Client: My target is a DUF542 domain-containing protein: MTTATQSIREIVSSQPTAAAVLQRFDIDVCAQANESLNEACAHLQLSIEQVMEKLEDGAGMQDGARRANPSEFTPSRLIQHIVRVHHKNVRQELPQLVEMAHAIADKHSERAPELRKVELLVAELHAEMCEHLRKEEHVLFPYIAQVDEAPLLAFRPPQQCFSQVGQPVFVMVQEHERALLMLTELRQLTNDFKPPVWACAGFAALYEGMRGFATNLEEHIRLENDVLFPQAIAMEAELMQPGLVQAGAQ

The starting binder is a nanobody: EVQLLESGGGEVQPGGSLRLSCAASGFDSLTVWSSWYRQAPGKQREWVSTIFANGNTKYAESVKGRFTISRDNAKNTLYLQMSSLRAEDTAVYYCAKMVFVRDPSTGPYRLEMYWGQGTLVTVKP

A model of the two together, with the target as the first chain:
Amino acid sequence: MTTATQSIREIVSSQPTAAAVLQRFDIDVCAQANESLNEACAHLQLSIEQVMEKLEDGAGMQDGARRANPSEFTPSRLIQHIVRVHHKNVRQELPQLVEMAHAIADKHSERAPELRKVELLVAELHAEMCEHLRKEEHVLFPYIAQVDEAPLLAFRPPQQCFSQVGQPVFVMVQEHERALLMLTELRQLTNDFKPPVWACAGFAALYEGMRGFATNLEEHIRLENDVLFPQAIAMEAELMQPGLVQAGAQ
Amino acid sequence: EVQLLESGGGEVQPGGSLRLSCAASGFDSLTVWSSWYRQAPGKQREWVSTIFANGNTKYAESVKGRFTISRDNAKNTLYLQMSSLRAEDTAVYYCAKMVFVRDPSTGPYRLEMYWGQGTLVTVKP
């Protein structure tokens, strides 16, 4: 992959994604091209170990066929993945789909009256997801990250409550179920996002956009429901009463 | 074999009361929460009430003040006390249990939701 003694030019040439990673550390890949990674890190007072770790992470993330499995991430790393990949996708794509659904319904709803229902569902999904993401990013995910970090091992509630995280998790799981039901209704209205043969390019683009969004949201929800939340509950239970999870509290 | 078995359904007049029970068996895992849901004919399943491992409860707005969720951990039984029943409460009522499942041979823990078969509650018009 890369070594501490390779020049910046050699690293960038051998790994196309490395330029973006190095630039995040303020390494100027053009001006410092002849410096070794050791020299560039020393010059900028960077930890070469941290830079090399990020170069390895970046290579794995850019190699789509060989990506690390998010289901194996620590809770803190999984949160970062969910926010950067899935929450970002919601914020970038869903508002555009709302605008597209409105425009396409205005143009074609007489011939395809289901488009008005599609428009309403996409708008409702957008409103609910905006609030859902805020609750996760400002309340739940910071708490999970704190539980995952060793300095919080002294945190103990007075009554040794075993599922403080269970209440916000329940709310998120309910909101996930509602979102999945809205996706199911969208698939029914659109014949699984299959535009009619007469559909214009904008109509087809809307349906393809909704399909891609639905796939991303389903994986997003799976990672939270099936991976992050169980880990968060297990960690919190062990922090509050060591050994409780192993005993299978009845 | 993991099972949830509801009972206590039946016909009542408006304003009447019923107590639903849900007997749980075969669970050897930590319960995170237990819930009641209901499904009226032709409608989607609707959340009614939840009791958490720490004993806290939540209720849907449509049943607040009329329904009470409780449990008996010694009997592994969940209850829903329903009072002031209305025609719109007519539904099949399901209990559900979210459990934390650990399999040390397969690695990470997971959450699983188990459902009962349902018990019919009919409130006459």
């Amino acid at each position: 992959m890369t070594t501490a003694t390779q020049s910046i030019r050699e690293i960038v040439s051998s790994q196309p994604t490395a330029a973006a990673v190095l630039q995040r550390f303020d390494i100027d890949v053009c001006a410092q091209a002849n410096e070794s990674l050791n020299e560039a890190c020393a010059h900028l007072q960077l930890s070469i170990e941290q830079v090399m770790e990020k170069l390895e992470d970046g290579a794995g993330m850019q190699d789509g066929a060989r990506r690390a499995n998010p289901s194996e991430f620590t809770p803190s790393r999984l949160i970062q993945h969910i926010v950067r990949v899935h929450h970002k996708n919601v914020r970038q794509e869903l508002p555009q789909l709302v605008e597209m659904a409105h425009a396409i319904a205005d143009k074609h709803s007489e011939r395809a009256p289901e488009l008005r229902k599609v428009e309403l569902l996409v708008a409702e999904l957008h409103a609910e997801m905006c609030e859902h993401l805020r609750k996760e990013e400002h309340v739940l995910f910071p708490y999970i990250a704190q539980v995952d970090e060793a300095p919080l091992l002294a945190f103990r509630p007075p009554q040794q409550c075993f599922s403080q995280v269970g209440q916000p998790v329940f709310v998120m799981v309910q909101e996930h179920e509602r979102a999945l039901l809205m996706l199911t209704e969208l698939r029914q209205l659109t014949n699984d996002f299959k535009p009619p043969v007469w559909a214009c390019a904008g109509f087809a683009a809307l349906y393809e956009g909704m399909r891609g969004f639905a796939t991303n949201l389903e994986e997003h929800i799976r990672l939270e429901n099936d991976v992050l939340f169980p880990q968060a509950i297990a960690m919190e239970a062990e922090l509050m009463q060591p050994g409780l999870v192993q005993a299978g509290a009845q | 074999e993991v099972q949830l078995l509801e009972s206590g359904g039946g016909e009542v007049q408006p304003g009447g009361s019923l107590r639903l029970s849900c007997a749980a068996s075969g669970f050897d895992s930590l319960t995170v929460w237990s819930s009641w849901y209901r499904q009226a004919p032709g409608k989607q399943r609707e959340w009614v009430s939840t009791i958490f491992a720490n004993g806290n409860t939540k209720y849907a707005e449509s049943v607040k003040g009329r329904f009470t969720i409780s449990r008996d951990n010694a009997k592994n039984t969940l209850y829903l006390q329903m009072s002031s029943l209305r025609a719109e409460d007519t539904a099949v009522y399901y209990c559900a249990k979210m459990v934390f499942v650990r399999d040390p041979s397969t690695g990470p823990y997971r959450l699983e939701m188990y459902w009962g078969q349902g018990t019919l509650v009919t409130v006459k018009p």

Where do they meet?

Consultant: Numbering sequentially along each chain, the nanobody's Trp33, Trp47, Thr50 and Phe52 gather around target Phe170, on a helix. Its CDR3 loop covers a second helical patch, around target Pro230, Ile233 and Ala234, and reaches the target's C-terminal tail. Every structure and binding effect here is computed, not measured.

Client: Does Lys58Gln make it bind better?

Consultant: Lys58, in CDR2, only grazes target Val171. Yes, predicted binding goes up. Gln58 lightly brushes target Gln167, Phe170 and Val171, too little to explain the gain. This mutant becomes the reference, the best design so far, on which edits are made.

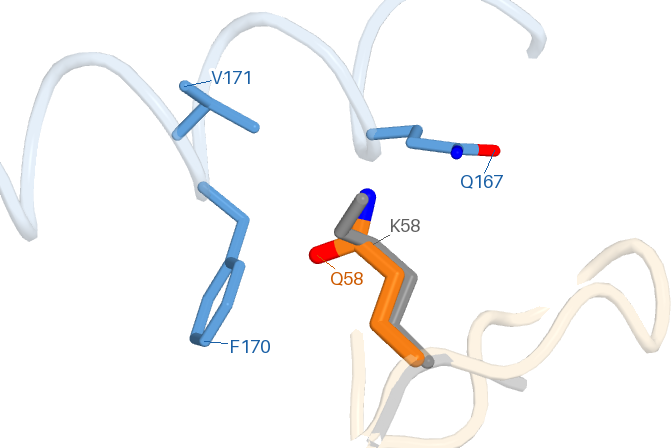
Lys58Gln beside target Gln167, Phe170 and Val171, with the old side chain gray, the new one orange and target residues blue. In every panel, a dashed line is a polar contact in that particular model; only those that persist from model to model count as bonds in the text.

Client: How does Trp33Tyr affect the bound state?

Consultant: Trp33, in CDR1, rests against target Val169 and Phe170. The modelled bound state is greatly destabilised, and no reliable pose emerges. Tyrosine's smaller ring probably cannot cover this hydrophobic patch.

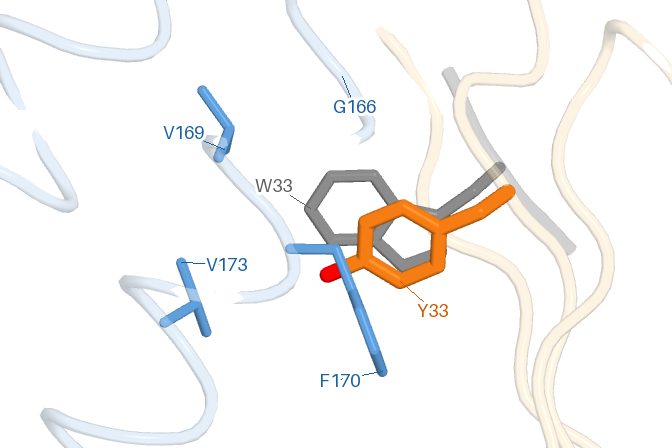
Trp33Tyr with target Gly166, Val169, Phe170 and Val173.

Client: Up, down or flat after Ala53Ser?

Consultant: Ala53, in CDR2, has no lasting target contact. Predicted binding is flat. Serine just reaches target Phe162 and Ser163, apparently too lightly to matter, so alanine stays.

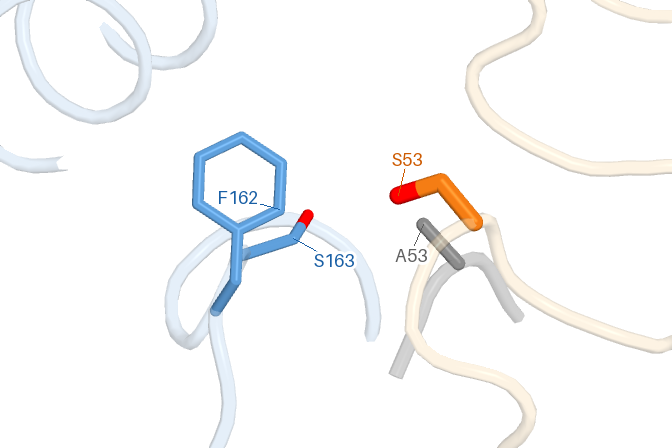
Ala53Ser near target Phe162 and Ser163.

Client: How does Thr50Tyr rank against the reference?

Consultant: Thr50, in CDR2, lies against target Phe170. The mutant is predicted far below the reference, with no dependable placement on the target. A bulky ring may crowd the aromatic cluster there.

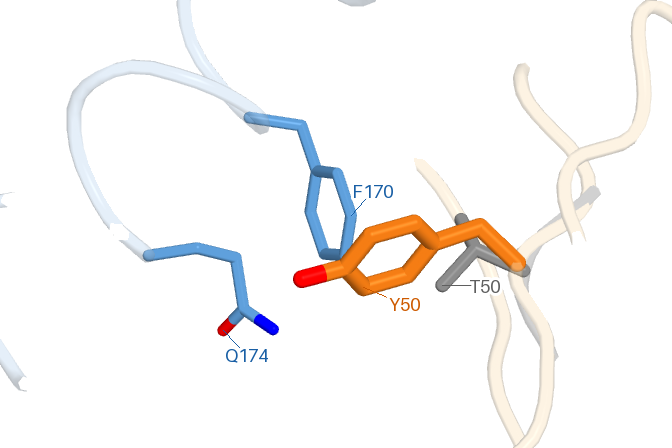
Thr50Tyr laid onto the reference's pose, with target Phe170 and Gln174.

Client: Should I prioritise Trp33Phe?

Consultant: This again replaces the tryptophan on target Val169 and Phe170. No, deprioritise it; expected binding falls sharply and the pose is uncertain. Phenylalanine lacks tyrosine's hydroxyl, so the shared problem is probably loss of the large indole ring.

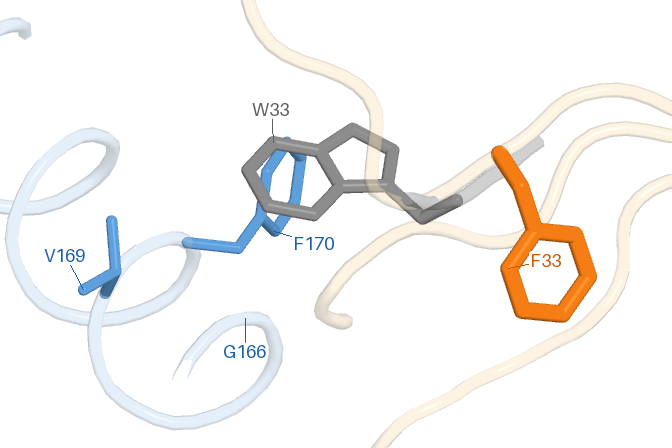
Trp33Phe with target Gly166, Val169 and Phe170.

Client: Does Asn54Ile improve binding?

Consultant: Asn54, in CDR2, skims the target loop at Phe162, Ser163 and Gln164. No, the mutant is predicted to bind worse. Isoleucine presses against target Ser163 and Gln164, and binder Asn56 gains a hydrogen bond to that serine. The added contacts don't explain the loss, though a branched hydrophobic group may suit this polar edge poorly.

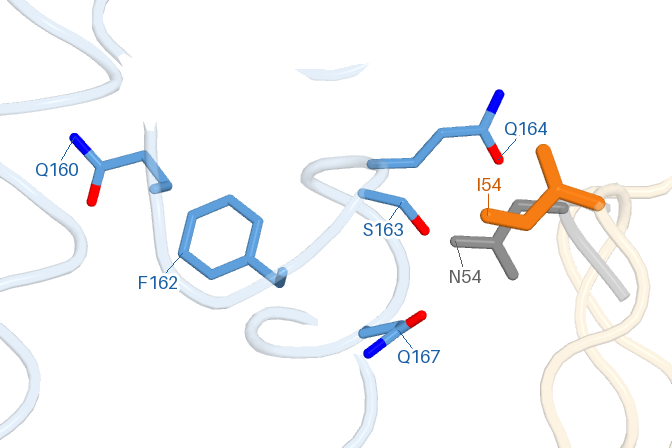
Asn54Ile near target Phe162, Ser163 and Gln164.

Client: What do Val32Ile and Trp33Tyr together do to the bound state?

Consultant: In CDR1, Val32 touches target Ile233, while Trp33 covers target Val169 and Phe170. The computed complex is strongly destabilised. Ile32 adds target Gly166, and binder Tyr37 hydrogen-bonds to target Gln174, but Tyr33 keeps only target Phe170. Since Trp33Tyr alone is also very damaging, it is the likely cause.

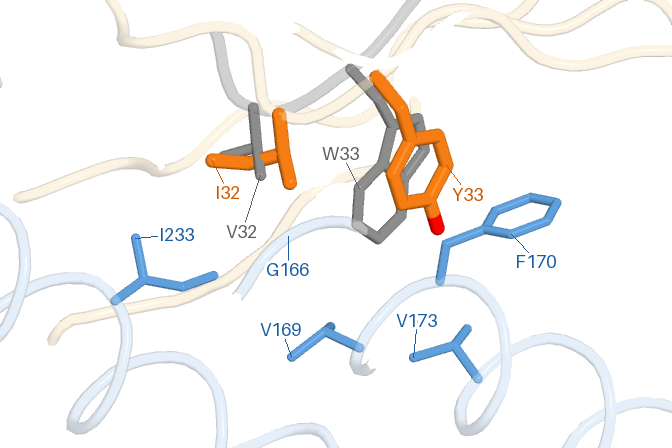
Val32Ile and Trp33Tyr with target Gly166, Val169, Phe170 and Ile233.

Client: Up, down or flat after Phe100Val?

Consultant: Phe100, in CDR3, sits on target Pro230, Ile233 and Ala234. Predicted binding is up by a large margin. Valine keeps only target Ile233, while binder Tyr109 gains contact with target Gln231. The smaller side chain may let the loop settle better against the helix. This mutant is now the reference.

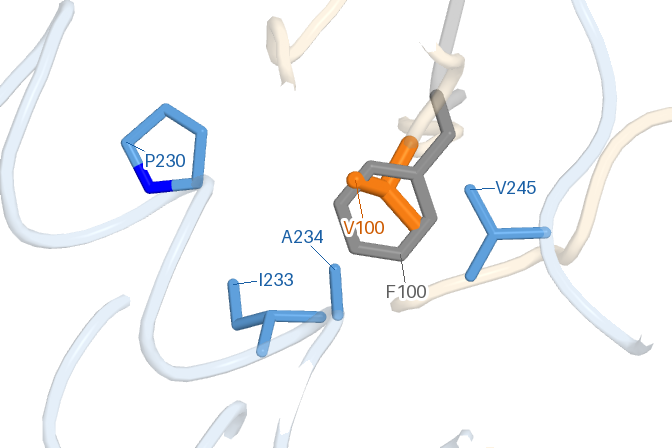
Phe100Val with target Pro230, Ile233, Ala234 and Val245.

Client: Where does Pro108Leu rank?

Consultant: Pro108, in CDR3, leans on target Gln231. The prediction puts it level with the reference. Leucine only brushes target Ser71 and Gln231. Elsewhere, binder Asn54 meets target Phe162, binder Gln58 meets target Phe170, and binder Tyr109's backbone hydrogen-bonds to target Gln231. These shifts apparently bring no net benefit, and the edit is left out.

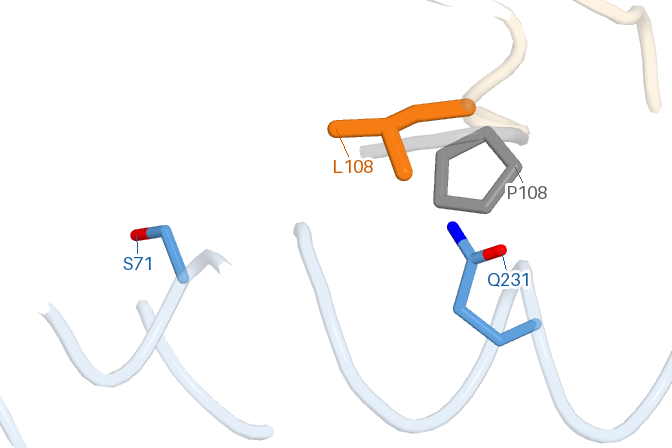
Pro108Leu near target Ser71 and Gln231.

Client: Should I prioritise Thr31Val with Pro108Arg?

Consultant: Thr31, in CDR1, makes no consistent contact, and Pro108 touches target Gln231. Yes, prioritise the pair; predicted binding rises. Arg108 forms a salt bridge with target Glu72. Val31 still has no steady partner, but nearby Ser29 meets target Gln246 and hydrogen-bonds to its backbone, while binder Leu30 pairs backbones with target Leu244. Charge pairing and a better-seated CDR1 could both contribute, and neither edit is tested alone. Both enter the reference.

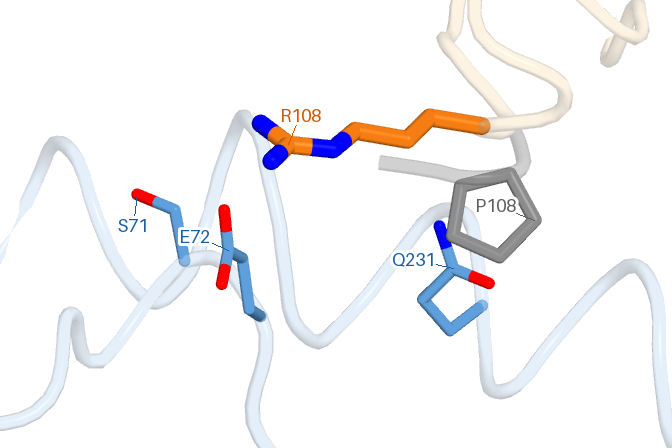
Pro108Arg with target Ser71, Glu72 and Gln231.

Client: Does Thr50Asn bind better?

Consultant: Thr50 still adjoins target Phe170. No, predicted binding stays about the same. Asparagine keeps that contact, suggesting that a compact side chain fits where tyrosine does not. Threonine stays.

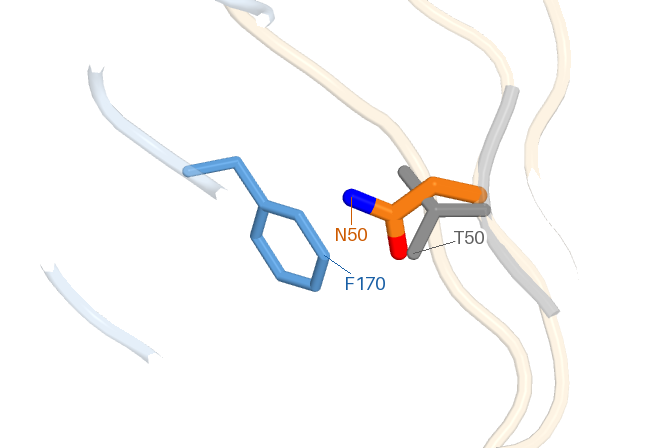
Thr50Asn beside target Phe170.

Client: How would you characterise the bound state with Asn54His?

Consultant: Asn54 now rests on target Phe162. The modelled bound state is essentially as stable as before. Histidine contacts target Ser163 and Gln164, hydrogen-bonding to the serine's backbone, while binder Arg102 loses its backbone bond to target Gly248. Gain and loss may cancel, and polar histidine seems more acceptable here than isoleucine. The reference stands.

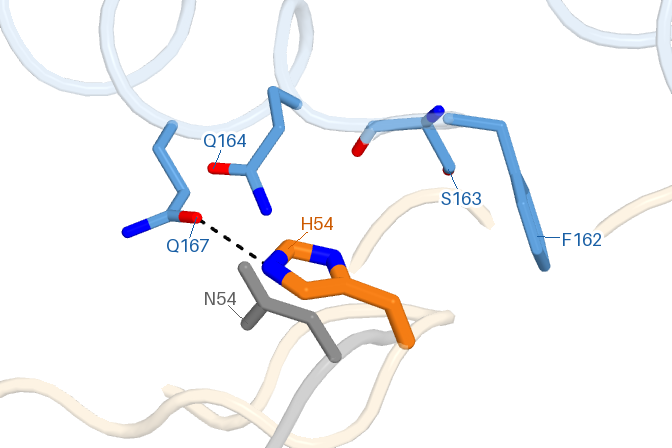
Asn54His with target Phe162, Ser163, Gln164 and Gln167.

Client: Up, down or flat after Leu111Asn?

Consultant: Leu111, in CDR3, lies across target Pro230 and Ile233. Flat, by prediction. Asparagine retains only the proline, which binder Val100 now also touches, perhaps compensating. Leucine is kept.

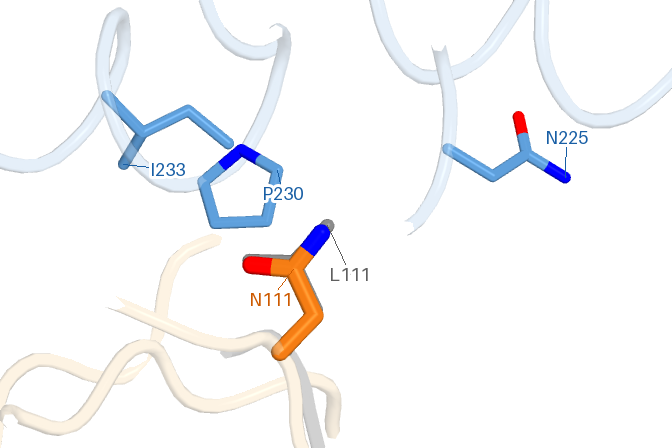
Leu111Asn near target Asn225, Pro230 and Ile233.

Client: How should Arg102Lys be ranked?

Consultant: Arg102, in CDR3, pairs backbones with target Gln246 and Gly248 and touches Ala247 between them. Its replacement is level with the reference in computed binding. Lysine keeps only the bond to target Gln246. Backbone pairing needs no particular side chain, which may explain the tolerance. Arginine stays.

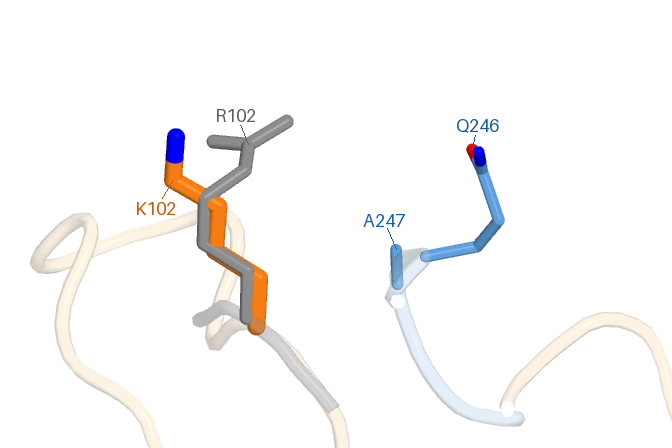
Arg102Lys beside target Gln246 and Ala247.

Client: Is Val32Glu one to prioritise?

Consultant: Val32 makes a hydrophobic contact with target Ile233. No; expected binding falls. Glutamate touches target Gly166 and Ile233, and binder Asn54 gains hydrogen bonds to target Ser163, Gln164 and Gln167. However, binder Ser29, Leu30 and Val100 lose contacts with target Gln246, Leu244 and Val245, respectively. A charge on this nonpolar surface plausibly unsettles the hold on the tail.

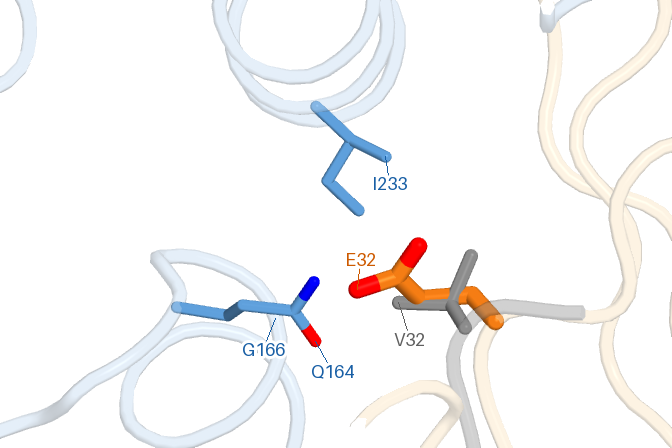
Val32Glu with target Gln164, Gly166 and Ile233.

Client: Does Trp33Thr with Val100Tyr improve binding?

Consultant: Trp33 spans target Gly166, Val169 and Phe170, and Val100 touches target Ile233 and Val245. No, predicted binding is much worse, with no trustworthy pose. Losing the indole and restoring a ring at binder position 100 could each hurt, but their shares can't be separated.

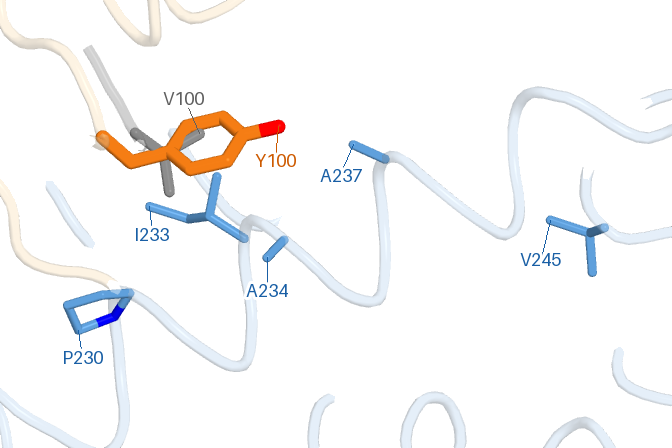
Val100Tyr with target Pro230, Ile233, Ala234 and Val245.

Client: What is the impact of Leu30Tyr with Arg110Leu?

Consultant: Leu30, in CDR1, touches target Leu244 and pairs with its backbone. Arg110, in CDR3, hydrogen-bonds to the backbone of target Ala249. The bound state's predicted stability is about unaltered. Tyr30 keeps leucine's contacts and adds target Ile233 and Ala237, whereas Leu110 loses the hydrogen bond and merely grazes target Pro230. The effects may offset each other, and neither edit is kept.

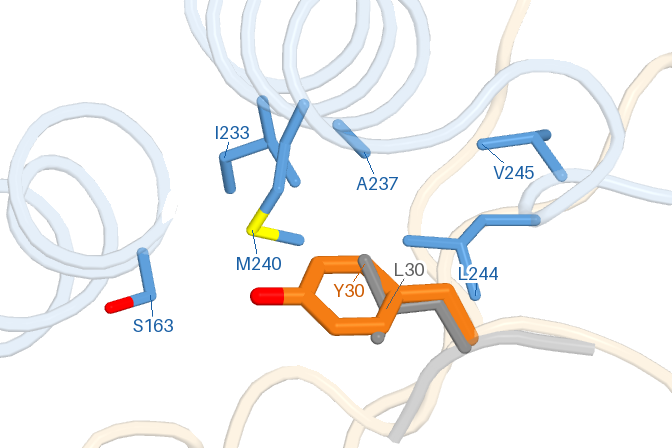
Leu30Tyr with target Ile233, Ala237 and Leu244.

Client: Which design comes out best overall?

Consultant: The one carrying Thr31Val, Lys58Gln, Phe100Val and Pro108Arg, predicted to bind far better than the start, with a confidently modelled interface: EVQLLESGGGEVQPGGSLRLSCAASGFDSLVVWSSWYRQAPGKQREWVSTIFANGNTQYAESVKGRFTISRDNAKNTLYLQMSSLRAEDTAVYYCAKMVVVRDPSTGRYRLEMYWGQGTLVTVKP

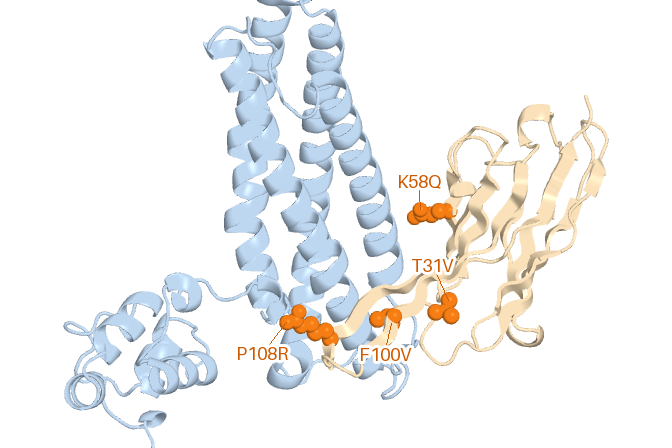
The final complex, with the target pale blue, the binder pale orange and side chains that differ from the start as orange spheres.

Client: So what does this target want from a binder?

Consultant: The predictions favour tryptophan at binder position 33, over target Val169 and Phe170, and a compact residue such as threonine or asparagine at 50. Binder Trp47 and Phe52 complete that cluster, though they are not varied here. Against target Ile233, they favour modest hydrophobic side chains, with valine at binder positions 32 and 100.

Around this core, they favour the binder's Gln58 and the combination of Val31 with Arg108, which faces target Glu72. Binder positions 30 and 102 hold the target's tail through backbone hydrogen bonds and, like 53 and 111, tolerate the substitutions tried.

They argue against shrinking binder residue 33, placing aromatic bulk at 50 or 100, a negative charge at 32, or isoleucine in place of a polar residue at 54. Extra contacts alone are a poor guide to predicted binding; the size and polarity of each side chain appear to matter more.